The starting design is an antibody Fv against a choice-of-anchor D domain-containing protein from Flavobacterium.

Target: MVQSGFVSLPFTEDDSTTIEDVTSLTISNYGTTALTVSVNGVPRTVPAFNADIGVPFGSFNIPGDGTATAKLEIKFAFVGGTGNAILDYRKLIHPLNC

Starting design: VH: QVQLQESGPGLVKPSETLSLTCTVSGFSDSWYSIHWVRQAPGKGLEWLGVIYIRGRTRYNTPFTSRLTISVDTSKNQFSLKLSSVTAADTAVYYCARYHSQAFDHWGQGTLVTVSS VL: EIVLTQSPDFQSVTPKEKVTITCRASQSVFYLLHWYQQKPDQSPKLLIKHISESISGIPSRFSGSGSGTDFTLTINSLEAEDAATYYCQQRFGFLATFGQGTKLEIK

In silico complex, binder last:
Amino acid sequence: MVQSGFVSLPFTEDDSTTIEDVTSLTISNYGTTALTVSVNGVPRTVPAFNADIGVPFGSFNIPGDGTATAKLEIKFAFVGGTGNAILDYRKLIHPLNC
Amino acid sequence: QVQLQESGPGLVKPSETLSLTCTVSGFSDSWYSIHWVRQAPGKGLEWLGVIYIRGRTRYNTPFTSRLTISVDTSKNQFSLKLSSVTAADTAVYYCARYHSQAFDHWGQGTLVTVSS
Amino acid sequence: EIVLTQSPDFQSVTPKEKVTITCRASQSVFYLLHWYQQKPDQSPKLLIKHISESISGIPSRFSGSGSGTDFTLTINSLEAEDAATYYCQQRFGFLATFGQGTKLEIK
């Protein structure tokens, strides 16, 4: 039997994290500063929210395929060094023996 | 192998500047931060500040006027300077790596005594 | 800003006992609560991160739990080598804070 976990981690400054057994993820930029997210060394931009010109909250997704897990090294780089992003991910959990 | 090593003089006179270096090796990431934490004898851990590899710094509020943290990226060396020291600044000083939102590697610490 | 209060400050314990140490935060720290062990004359060592995530090389007798503002470190069968001071730590935002520490001594 395979169990699925869910983890939510806020990021408010430049930082990095390594997460394992990941089946899916979403990184959402709720701040007003642009964010570059590097996943396993490949950068992409997650735009900031800007109500003045109608720019909605940006996000980056890796949808689950139901069969695979990944080890991901993720780096957050905010313009100005600070911001407000949330990493949400699902992971595979192996049950303990009982 | 991630390693951190603090170095500097063990004795500093009151009103002078405490100066320490943290030498870091074994990091493959270009994106990390180095934090400084101190521990007065018999006391708990006190966070001092952080420097990011690109040079930006943040300091704990009581230290904003006295603390300077800097980096020499060519040598993977991080420096801490604390000015106008008093006996209250006597402590073991640690540098630590922040990764995956925790302090996962610590130097061995160096004792700095502030005494005449 | 965020104060972490540990309980107890000190505990004298017998080997093989189950030991529970608590940490209470003055406001929610989400999953950003970690535990460190510091043996006498040594640097702190990361034991548990993100409330309950195990660390490679750390004995399985150490576990963490909790949510919101109340967190617990459990040592299920205490060993003599576990005599140390234990700290909880958070960093929500840029300021990191530590609990005041819990010292365990072995009888």

All structures and binding outcomes here are computer predictions, not measurements. Binder residues are marked HC (heavy chain) or LC (light chain) and numbered sequentially along each chain; unmarked residues belong to the target.

The Fv sits mainly along target residues L9 to T17, where an acidic loop joins two strands. HC Y52, HC Y98 and LC R91 meet the acidic stretch of E13, D14 and D15, while HC W31, HC H99 and HC S100 hydrogen-bond to S16. On one flank, LC H50, LC L32 and HC Q101 cover L9 to F11; on the other, HC D29 pairs with K75. This design is the first template, the running best against which each step is compared.

## Step 1: HC S100→L

This CDR-H3 serine pairs backbone to backbone with S16, and both touches and hydrogen-bonds to T17. With leucine, the design ranks worse. No reliable pose emerges, but added bulk and the missing hydroxyl are plausible causes.

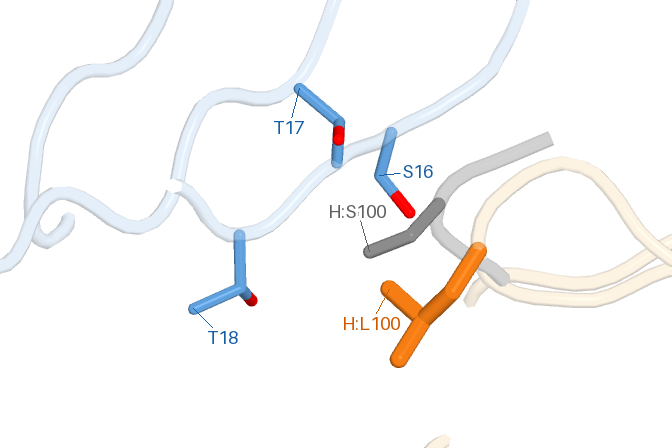
HC S100→L near S16, T17 and T18, with the old side chain gray, the new one orange and target residues blue. Throughout, dashed lines are the polar contacts of just the one model drawn; some don't hold up in repeat predictions, and the text doesn't count them.

## Step 2: HC Q101→F

The glutamine hydrogen-bonds to the backbone of P10 and rests against F11. Phenylalanine ranks worse, and the Fv's placement becomes uncertain. The ring cannot supply that hydrogen bond, which may outweigh any extra packing.

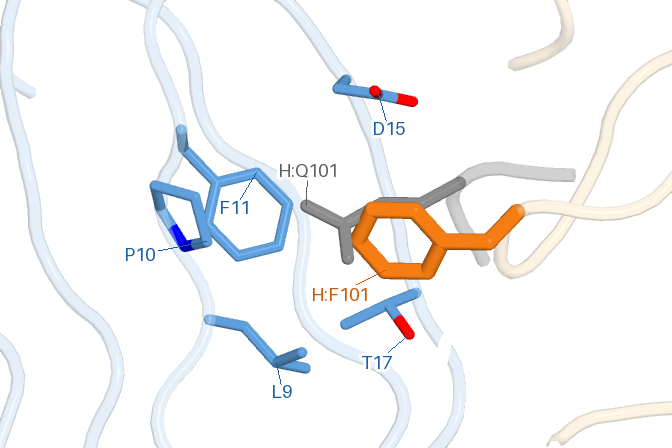
HC Q101→F beside target L9, P10 and F11.

## Step 3: LC F94→L

This CDR-L3 phenylalanine has no persistent contact with the target. The mutation ranks worse and gives no dependable pose. Direct contacts do not explain the loss; the ring may support neighboring binder loops.

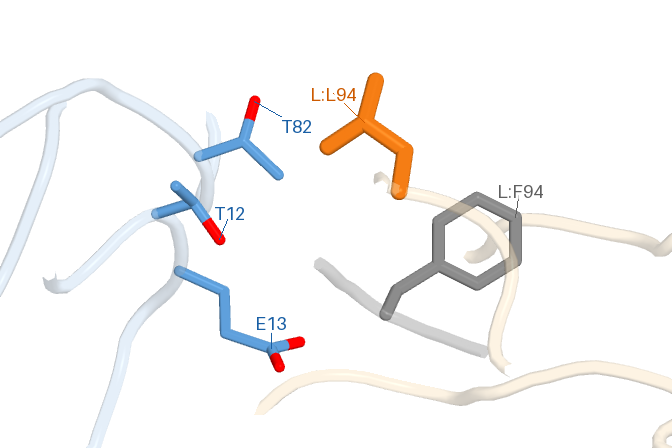
LC F94→L with target T12, E13 and T82.

## Step 4: HC S100→R

A long, charged arginine replaces the serine bonded to S16 and T17. The variant ranks worse. Its contacts cannot be assigned, though as with leucine, the side chain may be too large so near the target strand.

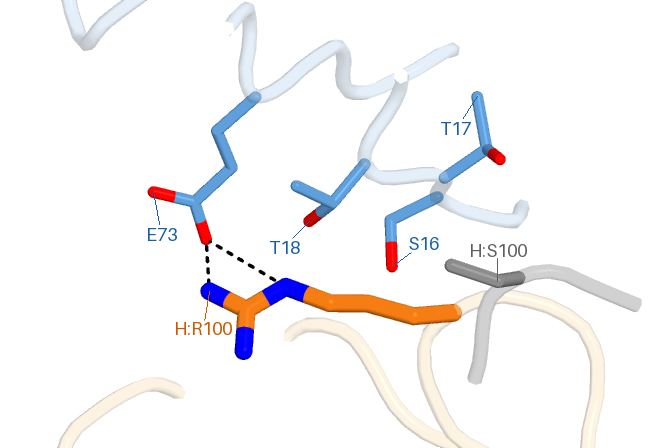
HC S100→R with target S16, T17, T18 and E73.

## Step 5: HC S33→Q

The serine, in CDR-H1, makes no lasting target contact. Glutamine ranks better and joins the template. It hydrogen-bonds to D15, probably because its longer side chain spans a gap that serine cannot. Meanwhile, HC R58 replaces LC R91 in a salt bridge with E13, and HC Q101 gains contact with L9.

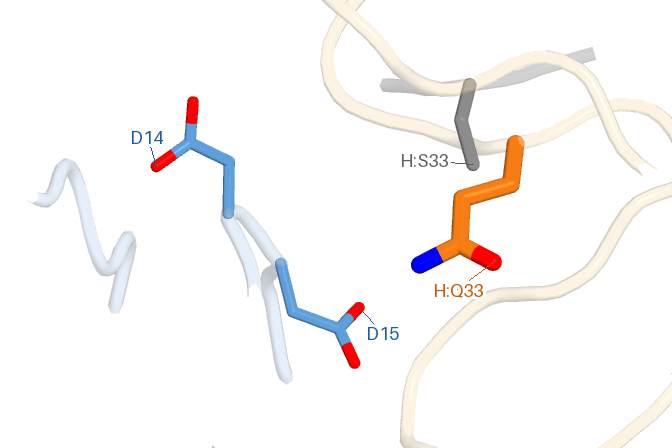
HC S33→Q beside target D14 and D15.

## Step 6: HC R54→T

In the current template, this CDR-H2 arginine forms a salt bridge with D14 and a hydrogen bond to the F78 backbone. Threonine ranks far worse, leaving the complex poorly defined. Being short and neutral, it probably replaces neither interaction.

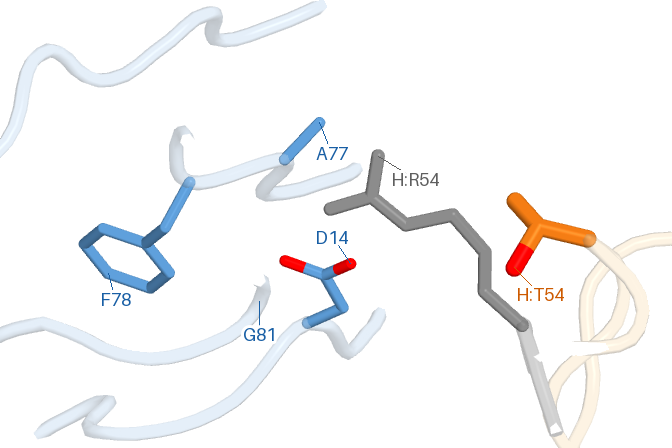
HC R54→T with target D14, A77, F78 and G81.

## Step 7: HC R54→S

The same arginine, linking D14 and F78, becomes serine. This ranks worse, with no trustworthy pose. Loss of charge and reach is again the likely cause.

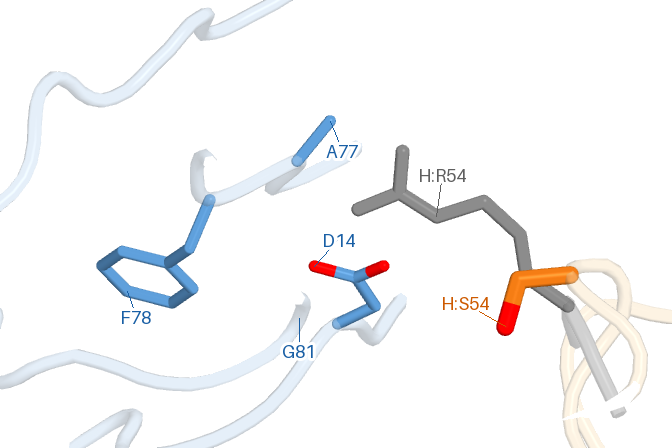
HC R54→S near target D14 and F78.

## Step 8: HC W31→F

The CDR-H1 tryptophan lies against S16, K75, F76 and A77, and its backbone hydrogen-bonds to S16. The phenylalanine variant ranks worse. Its geometry is uncertain, but a single ring probably covers less of this patch across two strands.

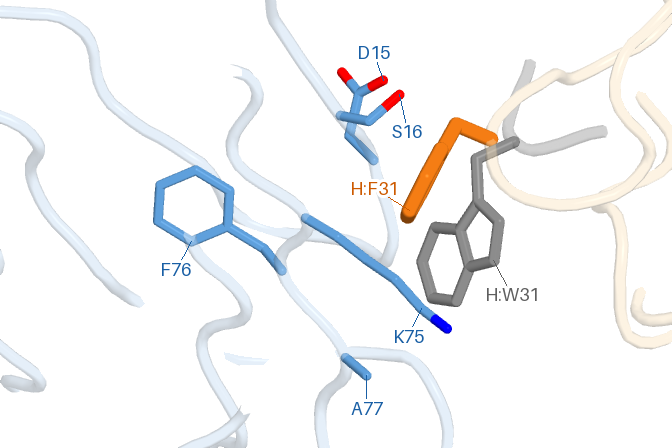
HC W31→F with target S16, K75, F76 and A77.

## Step 9: HC W31→S

Serine replaces the indole that covers S16 and K75 to A77. The design ranks far worse and cannot be placed reliably. Together with step 8, this suggests that broad side-chain surface matters here, since either replacement could in principle keep the backbone bond.

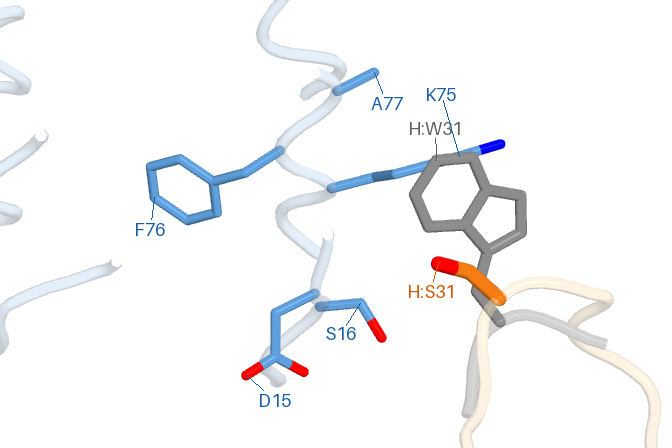
HC W31→S beside target S16 and K75 to A77.

## Step 10: HC I53→P

This CDR-H2 isoleucine rests against D14. Proline ranks far better and is carried forward. It still touches D14, while HC W31 shifts its packing from S16 to D14 and HC Y52 loses its hydrogen bond to E13. These small changes hardly explain the gain; proline's restricted backbone may hold the loop in a suitable shape.

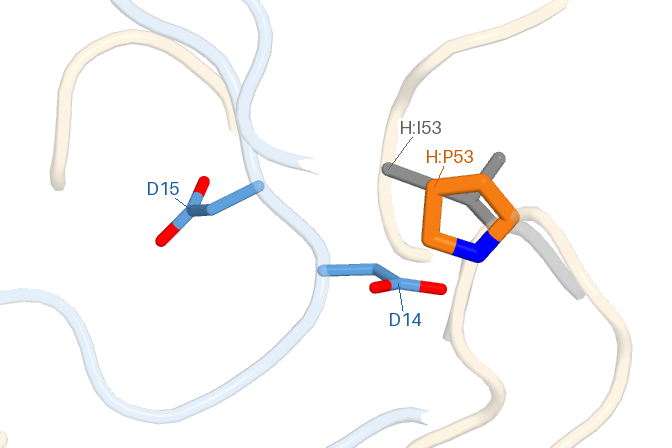
HC I53→P next to target D14 and D15.

## Step 11: HC Q33→S

The glutamine, now hydrogen-bonded to D15 and the D14 backbone, reverts to serine. The result ranks far worse. Serine keeps no stable contact, and HC D29 loses its salt bridge with K75. HC Y52 bonds to E13 again and HC Y98 meets D15, but these apparently cannot replace glutamine's hold on the acidic stretch.

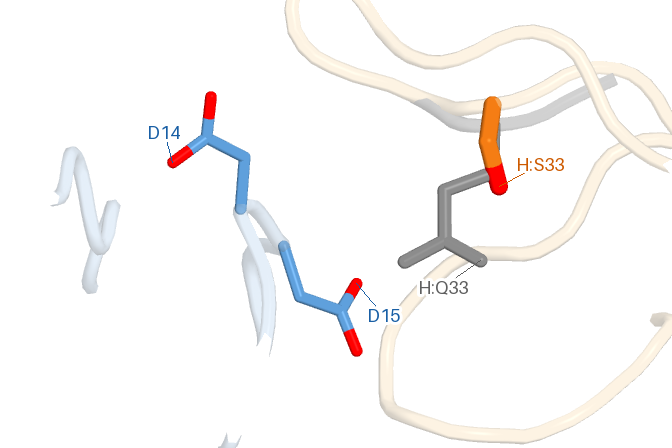
HC Q33→S with target D14 and D15.

## Step 12: HC S100→T

Here the serine pairs with the S16 backbone, touches T17 and hydrogen-bonds to the T18 backbone. Threonine adds a methyl group and ranks far worse. Its contacts with S16 and T17 persist, but the T18 bond disappears, as does the packing of HC H99 against T17. The branch probably disturbs a close fit, so a hydroxyl alone seems insufficient.

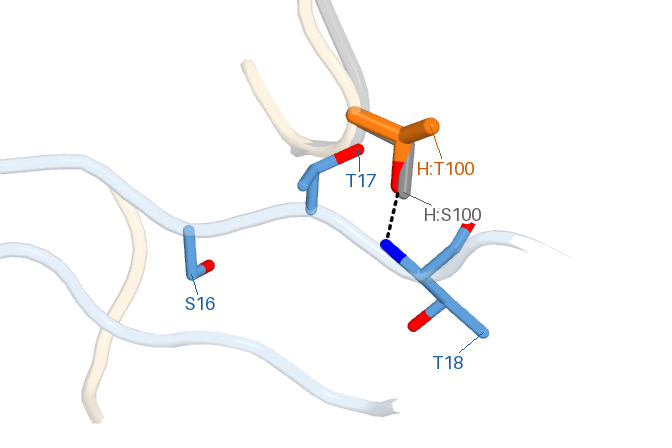
HC S100→T along target S16, T17 and T18.

## Step 13: HC R54→S

Serine again replaces the arginine bonded to D14 and F78, this time beside HC P53. It ranks far worse. Serine only grazes D14, HC P53 loses D14 and HC H99 loses T17, although HC Y52 regains its E13 bond. The arginine may therefore help seat other residues too.

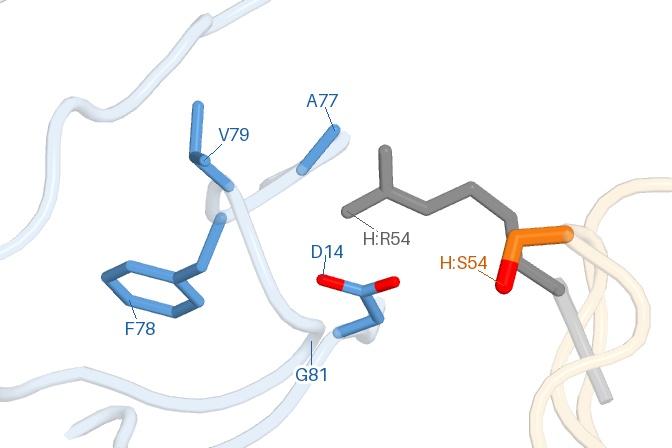
HC R54→S with target D14, F78, V79 and G81.

## Step 14: LC Y31→L

This CDR-L1 tyrosine only brushes F6 and S8. With leucine the design ranks better and becomes the template. Leucine settles against L9, and HC W31 recovers its packing on S16. A compact aliphatic side chain likely fits this hydrophobic spot more closely than the phenol ring does.

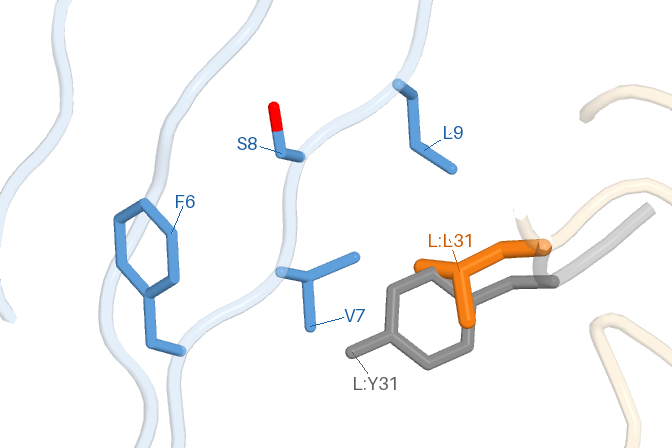
LC Y31→L beside target F6, V7, S8 and L9.

## Step 15: HC R54→Y

A large, neutral tyrosine replaces the arginine that holds D14 and the F78 backbone. The mutation ranks far worse. Tyrosine scarcely reaches D14, HC P53 loses that contact, and HC R56 trades a salt bridge with E13 for a bond to the G80 backbone. LC F92 gains contact with P10. Size evidently does not substitute for arginine's charge and hydrogen-bond donors.

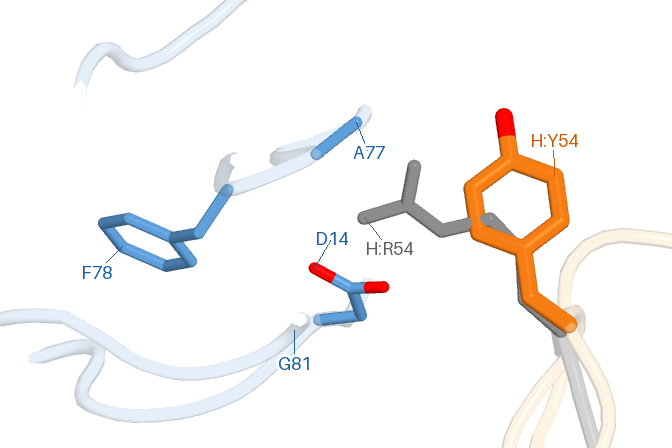
HC R54→Y near target D14, A77, F78 and G81.

## Step 16: HC Y98→N

In this template, the CDR-H3 tyrosine makes only glancing contact with D15. Asparagine ranks about the same, so the template keeps tyrosine. The new amide hydrogen-bonds to D15 and HC H99 gains a bond to T18, while HC Q101 loses L9. These changes may cancel out.

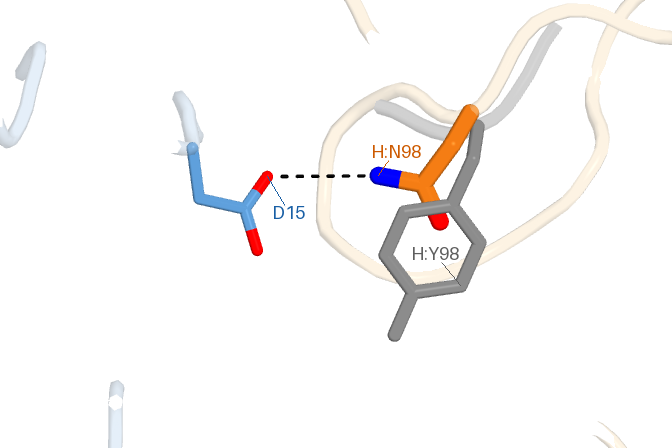
HC Y98→N beside target D15.

## Step 17: HC S100→L

Leucine is tried again, with the serine now hydrogen-bonded to S16, T17 and T18. It ranks far worse and yields no convincing pose. The mutations adopted elsewhere appear to have made no room for bulk here.

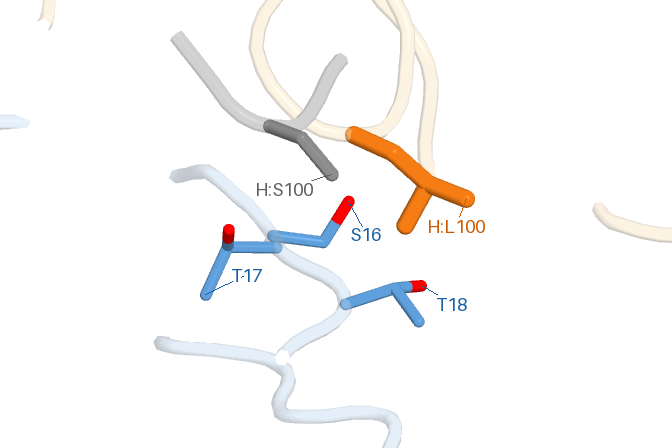
HC S100→L with target S16 to T18.

## The best design and what the target favors

The best design carries HC S33→Q / HC I53→P / LC Y31→L. It ranks far better than the start, and its interface is predicted with confidence.

Final design: VH: QVQLQESGPGLVKPSETLSLTCTVSGFSDSWYQIHWVRQAPGKGLEWLGVIYPRGRTRYNTPFTSRLTISVDTSKNQFSLKLSSVTAADTAVYYCARYHSQAFDHWGQGTLVTVSS VL: EIVLTQSPDFQSVTPKEKVTITCRASQSVFLLLHWYQQKPDQSPKLLIKHISESISGIPSRFSGSGSGTDFTLTINSLEAEDAATYYCQQRFGFLATFGQGTKLEIK

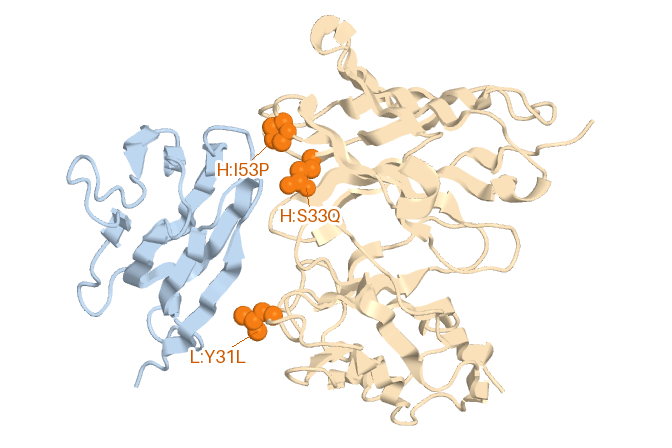
The final complex, with the target pale blue, the binder pale orange and side chains that differ from the start as orange spheres.

The predictions favor positive charge and long hydrogen-bond donors around the acidic stretch. HC R54 bridges D14 and the F78 backbone, HC R56 and HC R58 pair with E13, and HC Q33 reaches the D14 backbone. Among them, proline is preferred to isoleucine at HC 53, possibly for its rigidity.

Along the strands, they favor a broad tryptophan at HC 31, a small, unbranched serine at HC 100, and glutamine at HC 101 to bond with the P10 backbone. Leucine at LC 31 adds hydrophobic packing on L9, while HC 98 accepts either tyrosine or asparagine.

For predicted binding, the changes to avoid are neutral residues at HC 54, anything bulkier than serine at HC 100, smaller side chains at HC 31 or HC 33, phenylalanine at HC 101, and leucine in place of LC F94.